# Substitutions in an antibody Fv against a Rieske domain protein

The target was a Rieske domain-containing protein from Candidatus Gottesmanbacteria, and the sequence used may represent just one of its domains. Rieske domains typically hold an iron-sulfur cluster used in electron transfer.

Target sequence: MSKLIKLAAVSDITNGKMKEYKVEDKRITIANINGSFHAFSALCTHAECSLAGGFLDGKAVTCYCHGAQFDLQTGKVLASPATKPLTIYKVKIEKEDIFVEI

Starting antibody Fv: VH: QVQLVQSGAEVKKPGASVKVSCKASGYTFTDYGINWVRQAPGQGLEWMGWIFPRNGITNYAQKVQGRVTMTADTSTSTAYMDLRSLRSDDTAVYYCARFVISSREKDNFVWGQGTTVTVSS VL: DIVMTQTPLSLSVTPGQPASISCKSSQSLEQFGPYTRLYWYLQKPGQPPQLLIYKVSNRDSGVPDRFSGSGSGTDFTLKISRVEAEDVGIYYCMQYTRLPVTFGQGTKVEIK

Structure prediction before any mutation:
């Protein structure tokens, strides 16, 4: 059974920025890419570096530790050394609030 | 043994460009990123940017964005930092460094010997 | 950007006496995953920086146990229990929790 949890306000995450949130037993990062919000598992699947500390390149995130890249729409690995995908969470925007379905 | 060996000292005039090389050995060059850090005389350390050699991905510090290009030649295991439109305040020692980050093991940081770039009229 | 502020900027220490250097970050370094990526370096004249401490409190290989690191959140400390002549140089803290990588201003340690 899924549930919607408010993690942030839209104003908390400006274009091209990411923020990591700890909710329950999960770490989730929200990225703003040209007004489109993406929620994904916060840690790089290779070495557990925080993806929020890295950078966005189009619809992808690049880990700062070893250069692993992930597609933020599907979670698929785009560049090694990571081999496992990220979990992508559905995002709902209601008024000025960002909700994530977990 | 991991080693980063940089090109020799350079003297430049304002408005010129400089290209510093960093030859890596003792590890698989494409496995790790190369950071560039500079240090003006009598001053602290300033990060300039990062390149990951496998795919050429870069990230540059805002202060040098638009003036710097970092590249890597995987066939020679050599990273390059090209700084254009030089100003007197670009006078510094330029270091390349490999910062290997691990979640469970020891972090491993290796620095090149440094390259002195002097910009004077 | 995360600003790293060191105090003091200069120390003059009698040989064999302790030294303590503070490094304060403008944002918590614990807000980016489970690891606090805060590092300490010593730079001797004419040399590149050499790593002393990684992840707040772990000594690099070959670093004497008179060096210790501690701290959390925004406040970090490097201690030298007994300063020796070989410890002279400039000490830097560095965060690699997020890009851009940022360093403290440096603390010059001298023997008086």
């Amino acid at each position: 059974m899924s549930k919607l949890i408010k993690l942030a306000a839209v104003s908390d995450i400006t274009n091209g920025k990411m923020k990591e949130y700890k909710v329950e037993d999960k770490r989730i990062t929200i990225a703003n890419i040209n007004g489109s919000f993406h929620a994904f598992s916060a840690l790089c699947t290779h070495a557990e570096c925080s993806l929020a500390g890295g950078f966005l390149d189009g619809k992808a995130v690049t880990c700062y530790c070893h250069g692993a890249q992930f597609d933020l729409q599907t979670g698929k690995v785009l560049a090694s050394p990571a081999t496992k995908p990220l979990t992508i969470y559905k995002v709902k925007i209601e008024k000025e609030d960002i909700f994530v379905e977990i | 043994q991991v080693q980063l060996v940089q090109s020799g000292a350079e003297v430049k005039k304002p408005g010129a460009s400089v290209k510093v090389s960093c030859k890596a050995s003792g590890y698989t060059f494409t496995d790790y990123g190369i950071n560039w850090v500079r240090q003006a005389p009598g001053q602290g350390l300033e990060w300039m940017g990062w390149i990951f050699p496998r795919n050429g991905i870069t990230n540059y510090a805002q202060k040098v964005q638009g003036r710097v290009t970092m590249t890597a030649d995987t066939s020679t295991s050599t990273a390059y930092m090209d700084l254009r439109s030089l100003r007197s305040d670009d006078t510094a020692v330029y270091y390349c460094a490999r910062f290997v980050i691990s979640s469970r093991e020891k972090d491993n940081f290796v620095w090149g010997q440094g390259t002195t770039v002097t910009v004077s009229s | 950007d995360i600003v790293m502020t060191q105090t003091p900027l200069s120390l003059s220490v009698t040989p064999g006496q302790p030294a303590s250097i503070s490094c304060k970050s403008s944002q918590s370094l614990e807000q980016f995953g489970p690891y606090t990526r805060l590092y300490w370096y010593l730079q001797k004249p004419g040399q590149p920086p050499q790593l002393l401490i990684y992840k707040v409190s772990n000594r690099d290989s070959g670093v004497p146990d008179r060096f210790s690191g501690s701290g959390s959140g925004t406040d970090f400390t490097l201690k030298i229990s007994r300063v020796e002549a070989e410890d002279v140089g400039i000490y830097y803290c560095m965060q690699y929790t997020r890009l851009p990588v940022t360093f403290g201003q440096g603390t010059k340690v001298e023997i008086k």

Residues are numbered sequentially along each chain, without an antibody numbering scheme. Binder residues are marked VH or VL. None of these binders was made or assayed, so all structures and binding effects are predictions.

The site consisted largely of loops, along with parts of the neighboring strands and a helix. In the starting model, VL CDR-L3 lay against target G53, F55 and Y64, while VH CDR-H2 covered target F55, T62, H66, G67 and Q69. VL CDR-L1 reached target E20, L43, E48 and A52, and VH CDR-H3 met the target loops around A47 and C65. Each mutant was built from and compared with the baseline, meaning the best design up to that point.

## 1. VL T97S

The substitution VL T97S, in CDR-L3, made predicted binding stronger. The threonine's backbone had formed a hydrogen bond with target Y64, whereas serine only grazed target G53 and Y64. Hydrogen bonds from the VH I101 backbone to target H66 and from VL Y35 to target E48 also disappeared.

These losses do not explain the gain. Serine lacks threonine's branching methyl group and may have let the loop settle more comfortably. This mutant became the baseline.

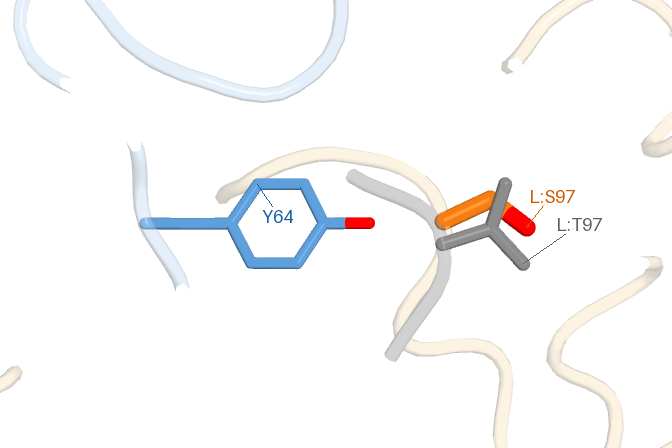
VL T97S is shown near target Y64, with the old side chain in gray, the new one in orange and the target in blue. These views use one predicted model apiece and draw its polar contacts as dashes; a bond that most other predictions lack is treated as absent in the text.

## 2. VH T58V and VL Y96R

With VH T58V and VL Y96R together, the Fv was far less likely to bind, by the model. In the baseline, VH T58 of CDR-H2 had only brushed target F55, while VL Y96 of CDR-L3 had rested against target Y64. The mutant could not be placed reliably on the target, so its contacts were unknown.

Trading an aromatic ring for a flexible, charged chain beside target Y64 seems the likelier cause, but the substitutions were not tried separately. Neither was kept.

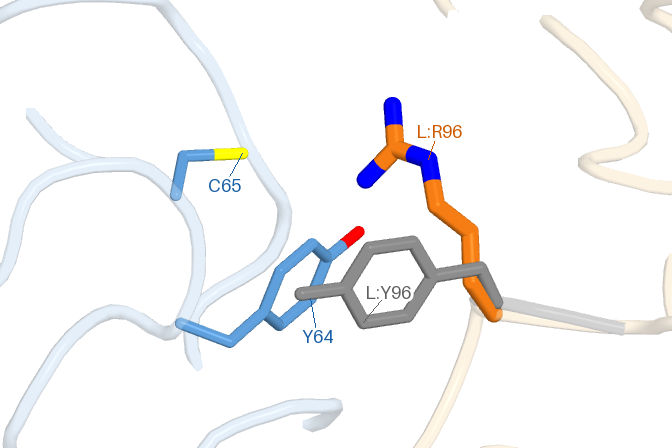
VL Y96R is overlaid on the baseline pose, beside target Y64 and C65.

## 3. VH Y32D

Predicted binding was stronger after VH Y32D, in CDR-H1. Tyrosine had leaned on target H66, which the shorter aspartate hardly reached. Elsewhere, target Y64 changed partners, gaining contact with VL R37 and losing it with VH W50.

The ring against target H66 was evidently dispensable. The benefit may have come from a small, charged residue at this position or from the rearrangement around target Y64. VH Y32D joined VL T97S in the baseline.

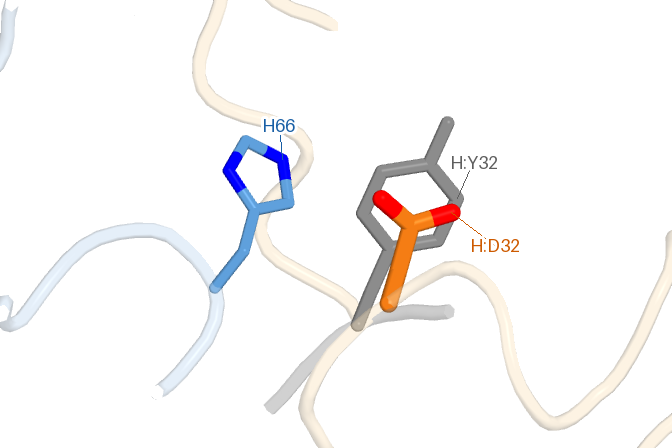
VH Y32D is shown next to target H66.

## 4. VH D32M

At the same position, VH D32M gave weaker predicted binding. Both aspartate and methionine made only glancing contact with target H66, so the contacts offer no explanation.

Since aspartate outperformed both tyrosine and methionine, a reasonable inference is that this spot suited a short, well-solvated side chain better than a larger, more hydrophobic one. The baseline kept VH D32.

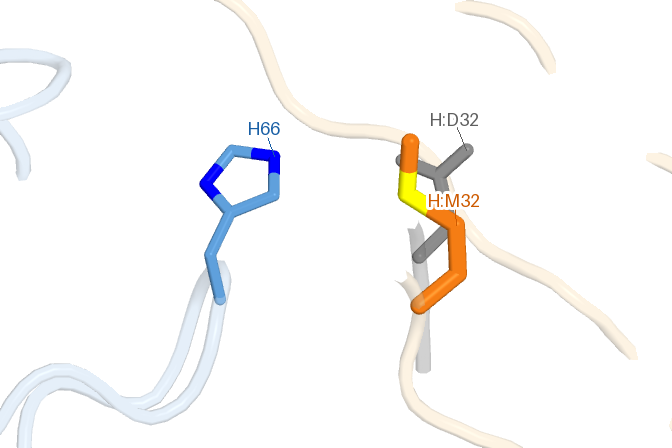
VH D32M is drawn with target H66.

## 5. VL P34F

VL P34F, in CDR-L1, made predicted binding much weaker. Proline had sat against target R27 and L43, but phenylalanine ended up on a different patch, at target G53 and Y64. VL F32 lost its contacts with target A52 and G53, and VH S103 lost its hydrogen bond to the backbone of target A47.

The new aromatic contact thus came at the expense of existing ones. Proline restricts its own backbone, and that restraint may have held CDR-L1 in a shape that fitted the target. The substitution was discarded.

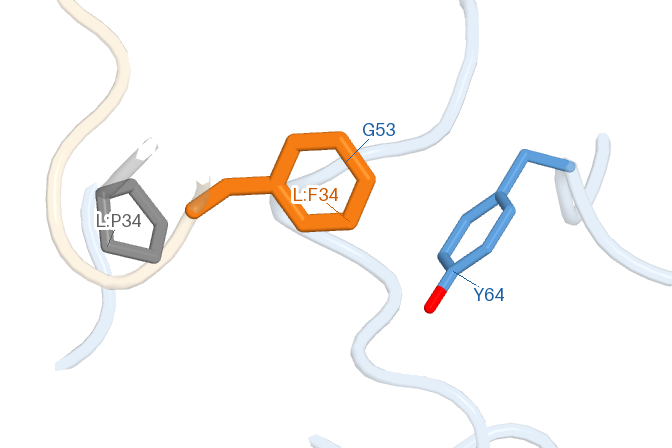
VL P34F is shown with target G53 and Y64, with the baseline binder superimposed on the mutant's pose.

## 6. VL P34Y

The VL P34Y mutant was far less likely to bind, by the model. Where proline had nestled against target R27 and L43, no contacts could be assigned to tyrosine, because the prediction gave no dependable arrangement of the complex.

Tyrosine's hydroxyl can form hydrogen bonds, but the residue shares phenylalanine's bulk and likewise lacks proline's backbone restraint. Either feature could have been responsible. The baseline was unchanged.

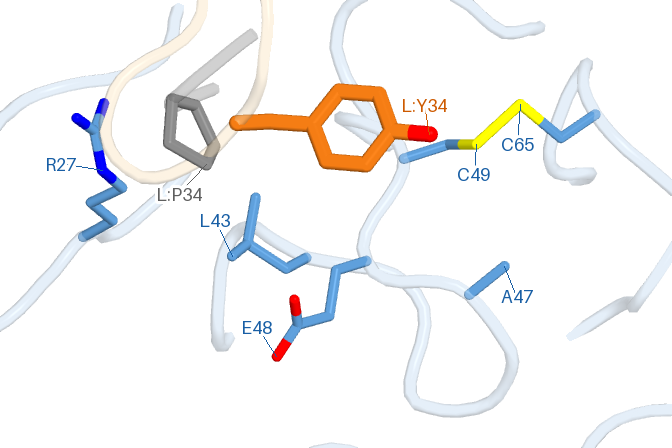
VL P34Y is placed on the baseline pose among target R27, L43, A47, E48, C49 and C65.

## 7. VH N59L and VL F32W

Combining VH N59L with VL F32W weakened predicted binding. Leucine in CDR-H2 lay against target F55, as asparagine had. In CDR-L1, phenylalanine had covered target A52 and G53, but tryptophan retained only A52. VL Y96 gained a hydrogen bond to the backbone of target Y64, while VL L99 came away from target F55.

Alanine and glycine let a ring approach the target backbone closely, and the larger indole may have fitted that surface less well. The leucine could also have contributed. Neither substitution was carried forward.

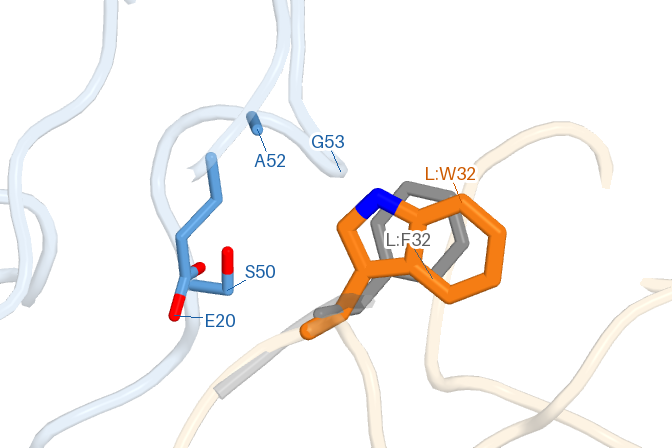
VL F32W is shown with target E20, S50, A52 and G53.

## 8. VL P34L

Predicted binding was much weaker with VL P34L. The Fv shifted on the target, and proline's close fit against target R27 and L43 gave way to marginal contact between leucine and target R27, L43 and E48.

An aliphatic side chain therefore fared poorly, as the aromatic ones had. All three results suggest that proline's compactness, its rigidity or both mattered more than hydrophobic surface. VL P34 stayed in the baseline.

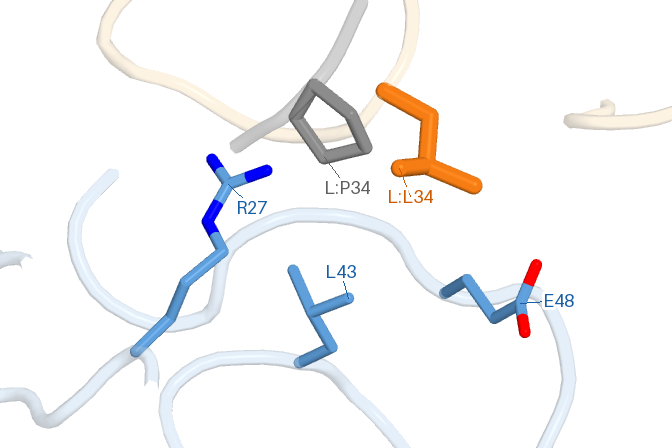
VL P34L appears beside target R27, L43 and E48.

## 9. VH W50I and VL R98M

The pair VH W50I and VL R98M made the Fv more likely to bind, by the model. Tryptophan in CDR-H2 had pressed against target F55, whereas isoleucine merely skimmed target Y64. In CDR-L3, methionine kept the contact that arginine had made with target G53. New packing appeared between VH F52 and target Y64, and between VH R54 and target P81.

Removing the bulky indole may have let the rest of CDR-H2 approach the target. Methionine, for its part, offered a long side chain without arginine's charge. The gain cannot be assigned to either alone, and both entered the baseline.

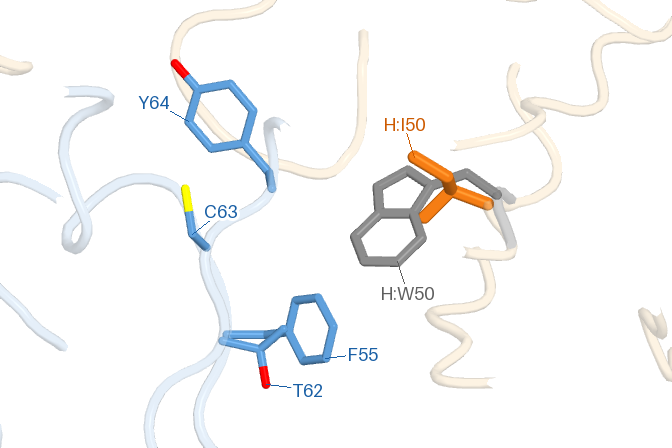
VH W50I is shown with target F55, T62, C63 and Y64.

## 10. VL Q31N

VL Q31N, in CDR-L1, left predicted binding about the same. Glutamine had lightly touched target E20, and asparagine lightly touched target E20 and S50. Elsewhere, VH R104 formed a salt bridge with target E48.

Surface salt bridges often yield little, because both charges must give up some contact with water, and that may have applied here. The substitution was not adopted.

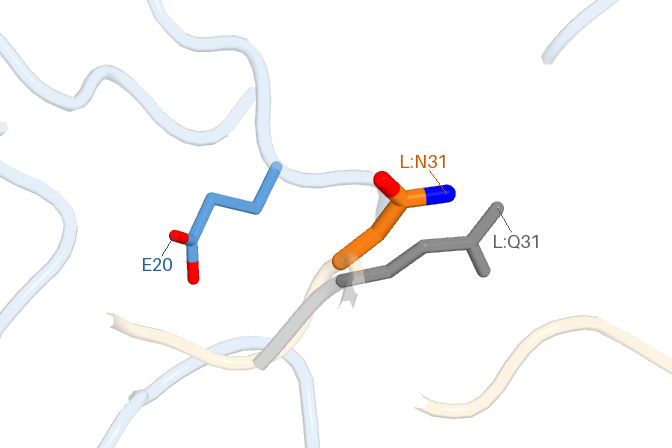
VL Q31N is drawn near target E20.

## 11. VH I57L and VH N59H

Predicted binding hardly changed with VH I57L and VH N59H, both in CDR-H2. Isoleucine had spanned target F55, T62 and Q69, while leucine held only Q69. Histidine took over asparagine's contact with target F55.

This part of the loop may have been tolerant, or the histidine ring may have offset the packing that leucine lost. The baseline retained VH I57 and N59.

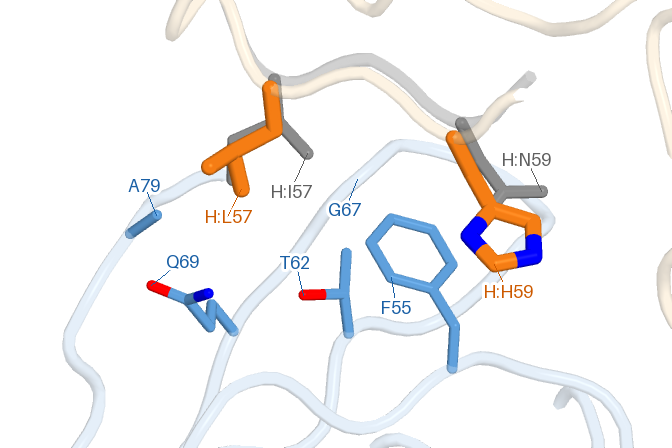
VH I57L and VH N59H are shown with target F55, T62, G67, Q69 and A79.

## 12. VH V100D

The VH V100D mutant was about as likely to bind as the baseline, by the model. Valine at this CDR-H3 position had made no consistent contact with the target, and aspartate came just within reach of target H66.

Aspartate at VH position 32 had helped while grazing the same histidine, so adding negative charge near target H66 was apparently not a general route to improvement. VH V100 remained.

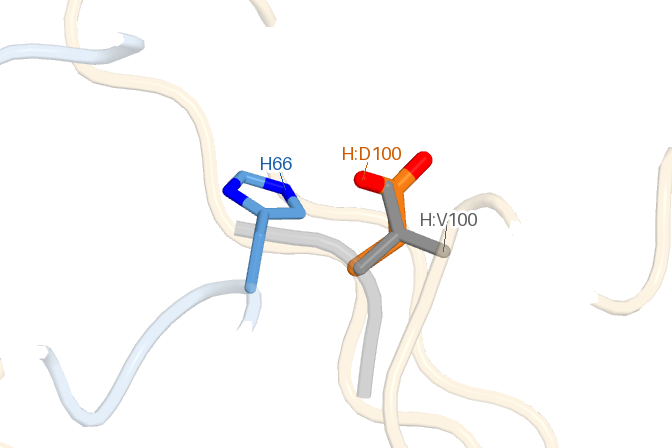
VH V100D appears alongside target H66.

## 13. VH F52Q

VH F52Q, in CDR-H2, led to weaker predicted binding. Phenylalanine had lain across target Y64, H66 and G67. Glutamine still met target H66 and G67, but exchanged the packing against Y64 for a hydrogen bond to its backbone. VL R37 also lost its hydrogen bond to target Y64.

A broad, rigid ring probably complemented this target loop better than a flexible amide, whose new hydrogen bond would largely replace one made with water. The baseline kept VH F52.

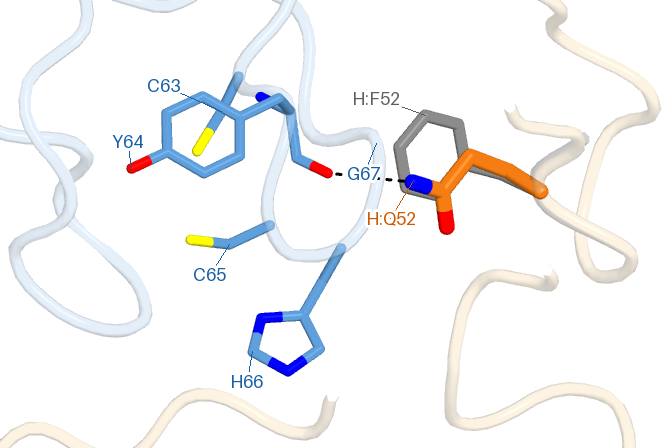
VH F52Q is shown against target C63, Y64, C65, H66 and G67.

## 14. VH R104K and VL M98K

Together, VH R104K and VL M98K made no appreciable difference to predicted binding. Neither arginine nor lysine at VH position 104, in CDR-H3, engaged the target consistently. Lysine at VL position 98 lay against target G53, just as methionine had.

Arginine, methionine and lysine all made that contact, which suggests that it relied on the backbone or the aliphatic stem they share. Neither substitution was retained.

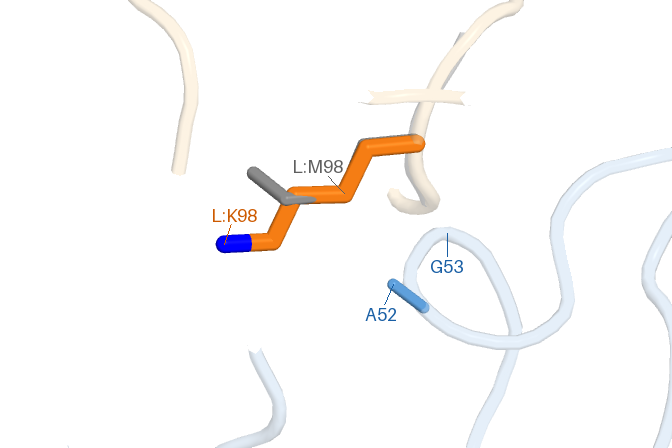
VL M98K is drawn with target A52 and G53.

## 15. VL F32Y and VL Y96P

With VL F32Y and VL Y96P, the Fv was less likely to bind, by the model. The new tyrosine in CDR-L1 preserved the contacts with target A52 and G53. In CDR-L3, VL Y96 had packed against target Y64, with hydrogen bonds involving the backbone of each residue, but proline scarcely reached it. The hydrogen bond from VL R37 to target Y64 was lost too.

The contacts point toward VL Y96P, since proline has neither an aromatic ring nor a backbone NH, although no mutant isolated it. The baseline stood.

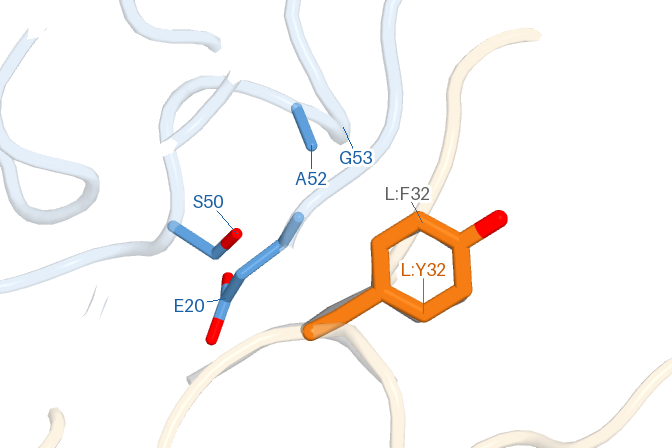
VL F32Y is shown near target E20, S50, A52 and G53.

## The resulting design

The best design overall was mutant 9, which carried VH Y32D, VH W50I, VL T97S and VL R98M. Its predicted binding was much stronger than that of the starting Fv, and its interface was modelled with confidence.

Final sequence: VH: QVQLVQSGAEVKKPGASVKVSCKASGYTFTDDGINWVRQAPGQGLEWMGIIFPRNGITNYAQKVQGRVTMTADTSTSTAYMDLRSLRSDDTAVYYCARFVISSREKDNFVWGQGTTVTVSS VL: DIVMTQTPLSLSVTPGQPASISCKSSQSLEQFGPYTRLYWYLQKPGQPPQLLIYKVSNRDSGVPDRFSGSGSGTDFTLKISRVEAEDVGIYYCMQYSMLPVTFGQGTKVEIK

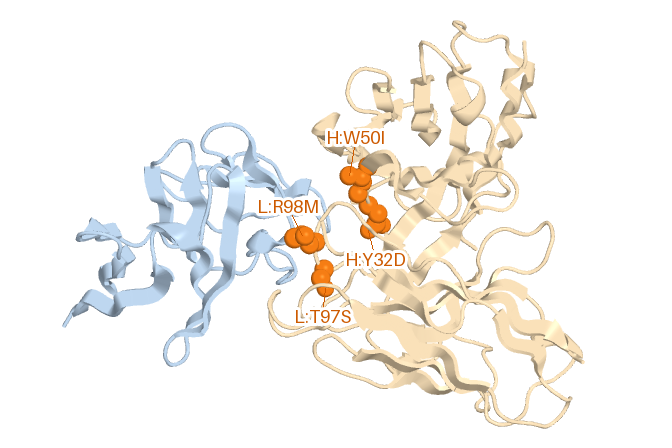
The whole final complex is shown with the target in pale blue, the binder in pale orange and the side chains that differ from the start as orange spheres.

## What this target wants from a binder

The predictions favored a binder that surrounded target Y64, using aromatic rings at VH F52 and VL Y96, a hydrogen-bonding arginine at VL R37 and a leucine at VL L99. That leucine also made a backbone-to-backbone hydrogen bond with target G53 and shared target F55 with VH I57 and N59. In CDR-L1, the favored arrangement placed the VL F32 ring over target A52 and G53, the VL G33 backbone at target E20, and the compact VL P34 against target R27 and L43.

Other modelled contacts were never probed by substitution. VH N55 and S103 formed hydrogen bonds to the backbones of target G67 and A47, respectively, VH I101 met target C65, and VH R54 lay against target S80 and P81.

Around this core, the predictions preferred smaller residues: aspartate at VH position 32, serine at VL position 97 and, when paired with VL M98, isoleucine at VH position 50. They argued strongly against large hydrophobic or aromatic replacements for VL P34, and they disfavored every mutant that removed the ring from VH F52 or VL Y96. A new hydrogen bond or salt bridge was not enough to ensure stronger predicted binding.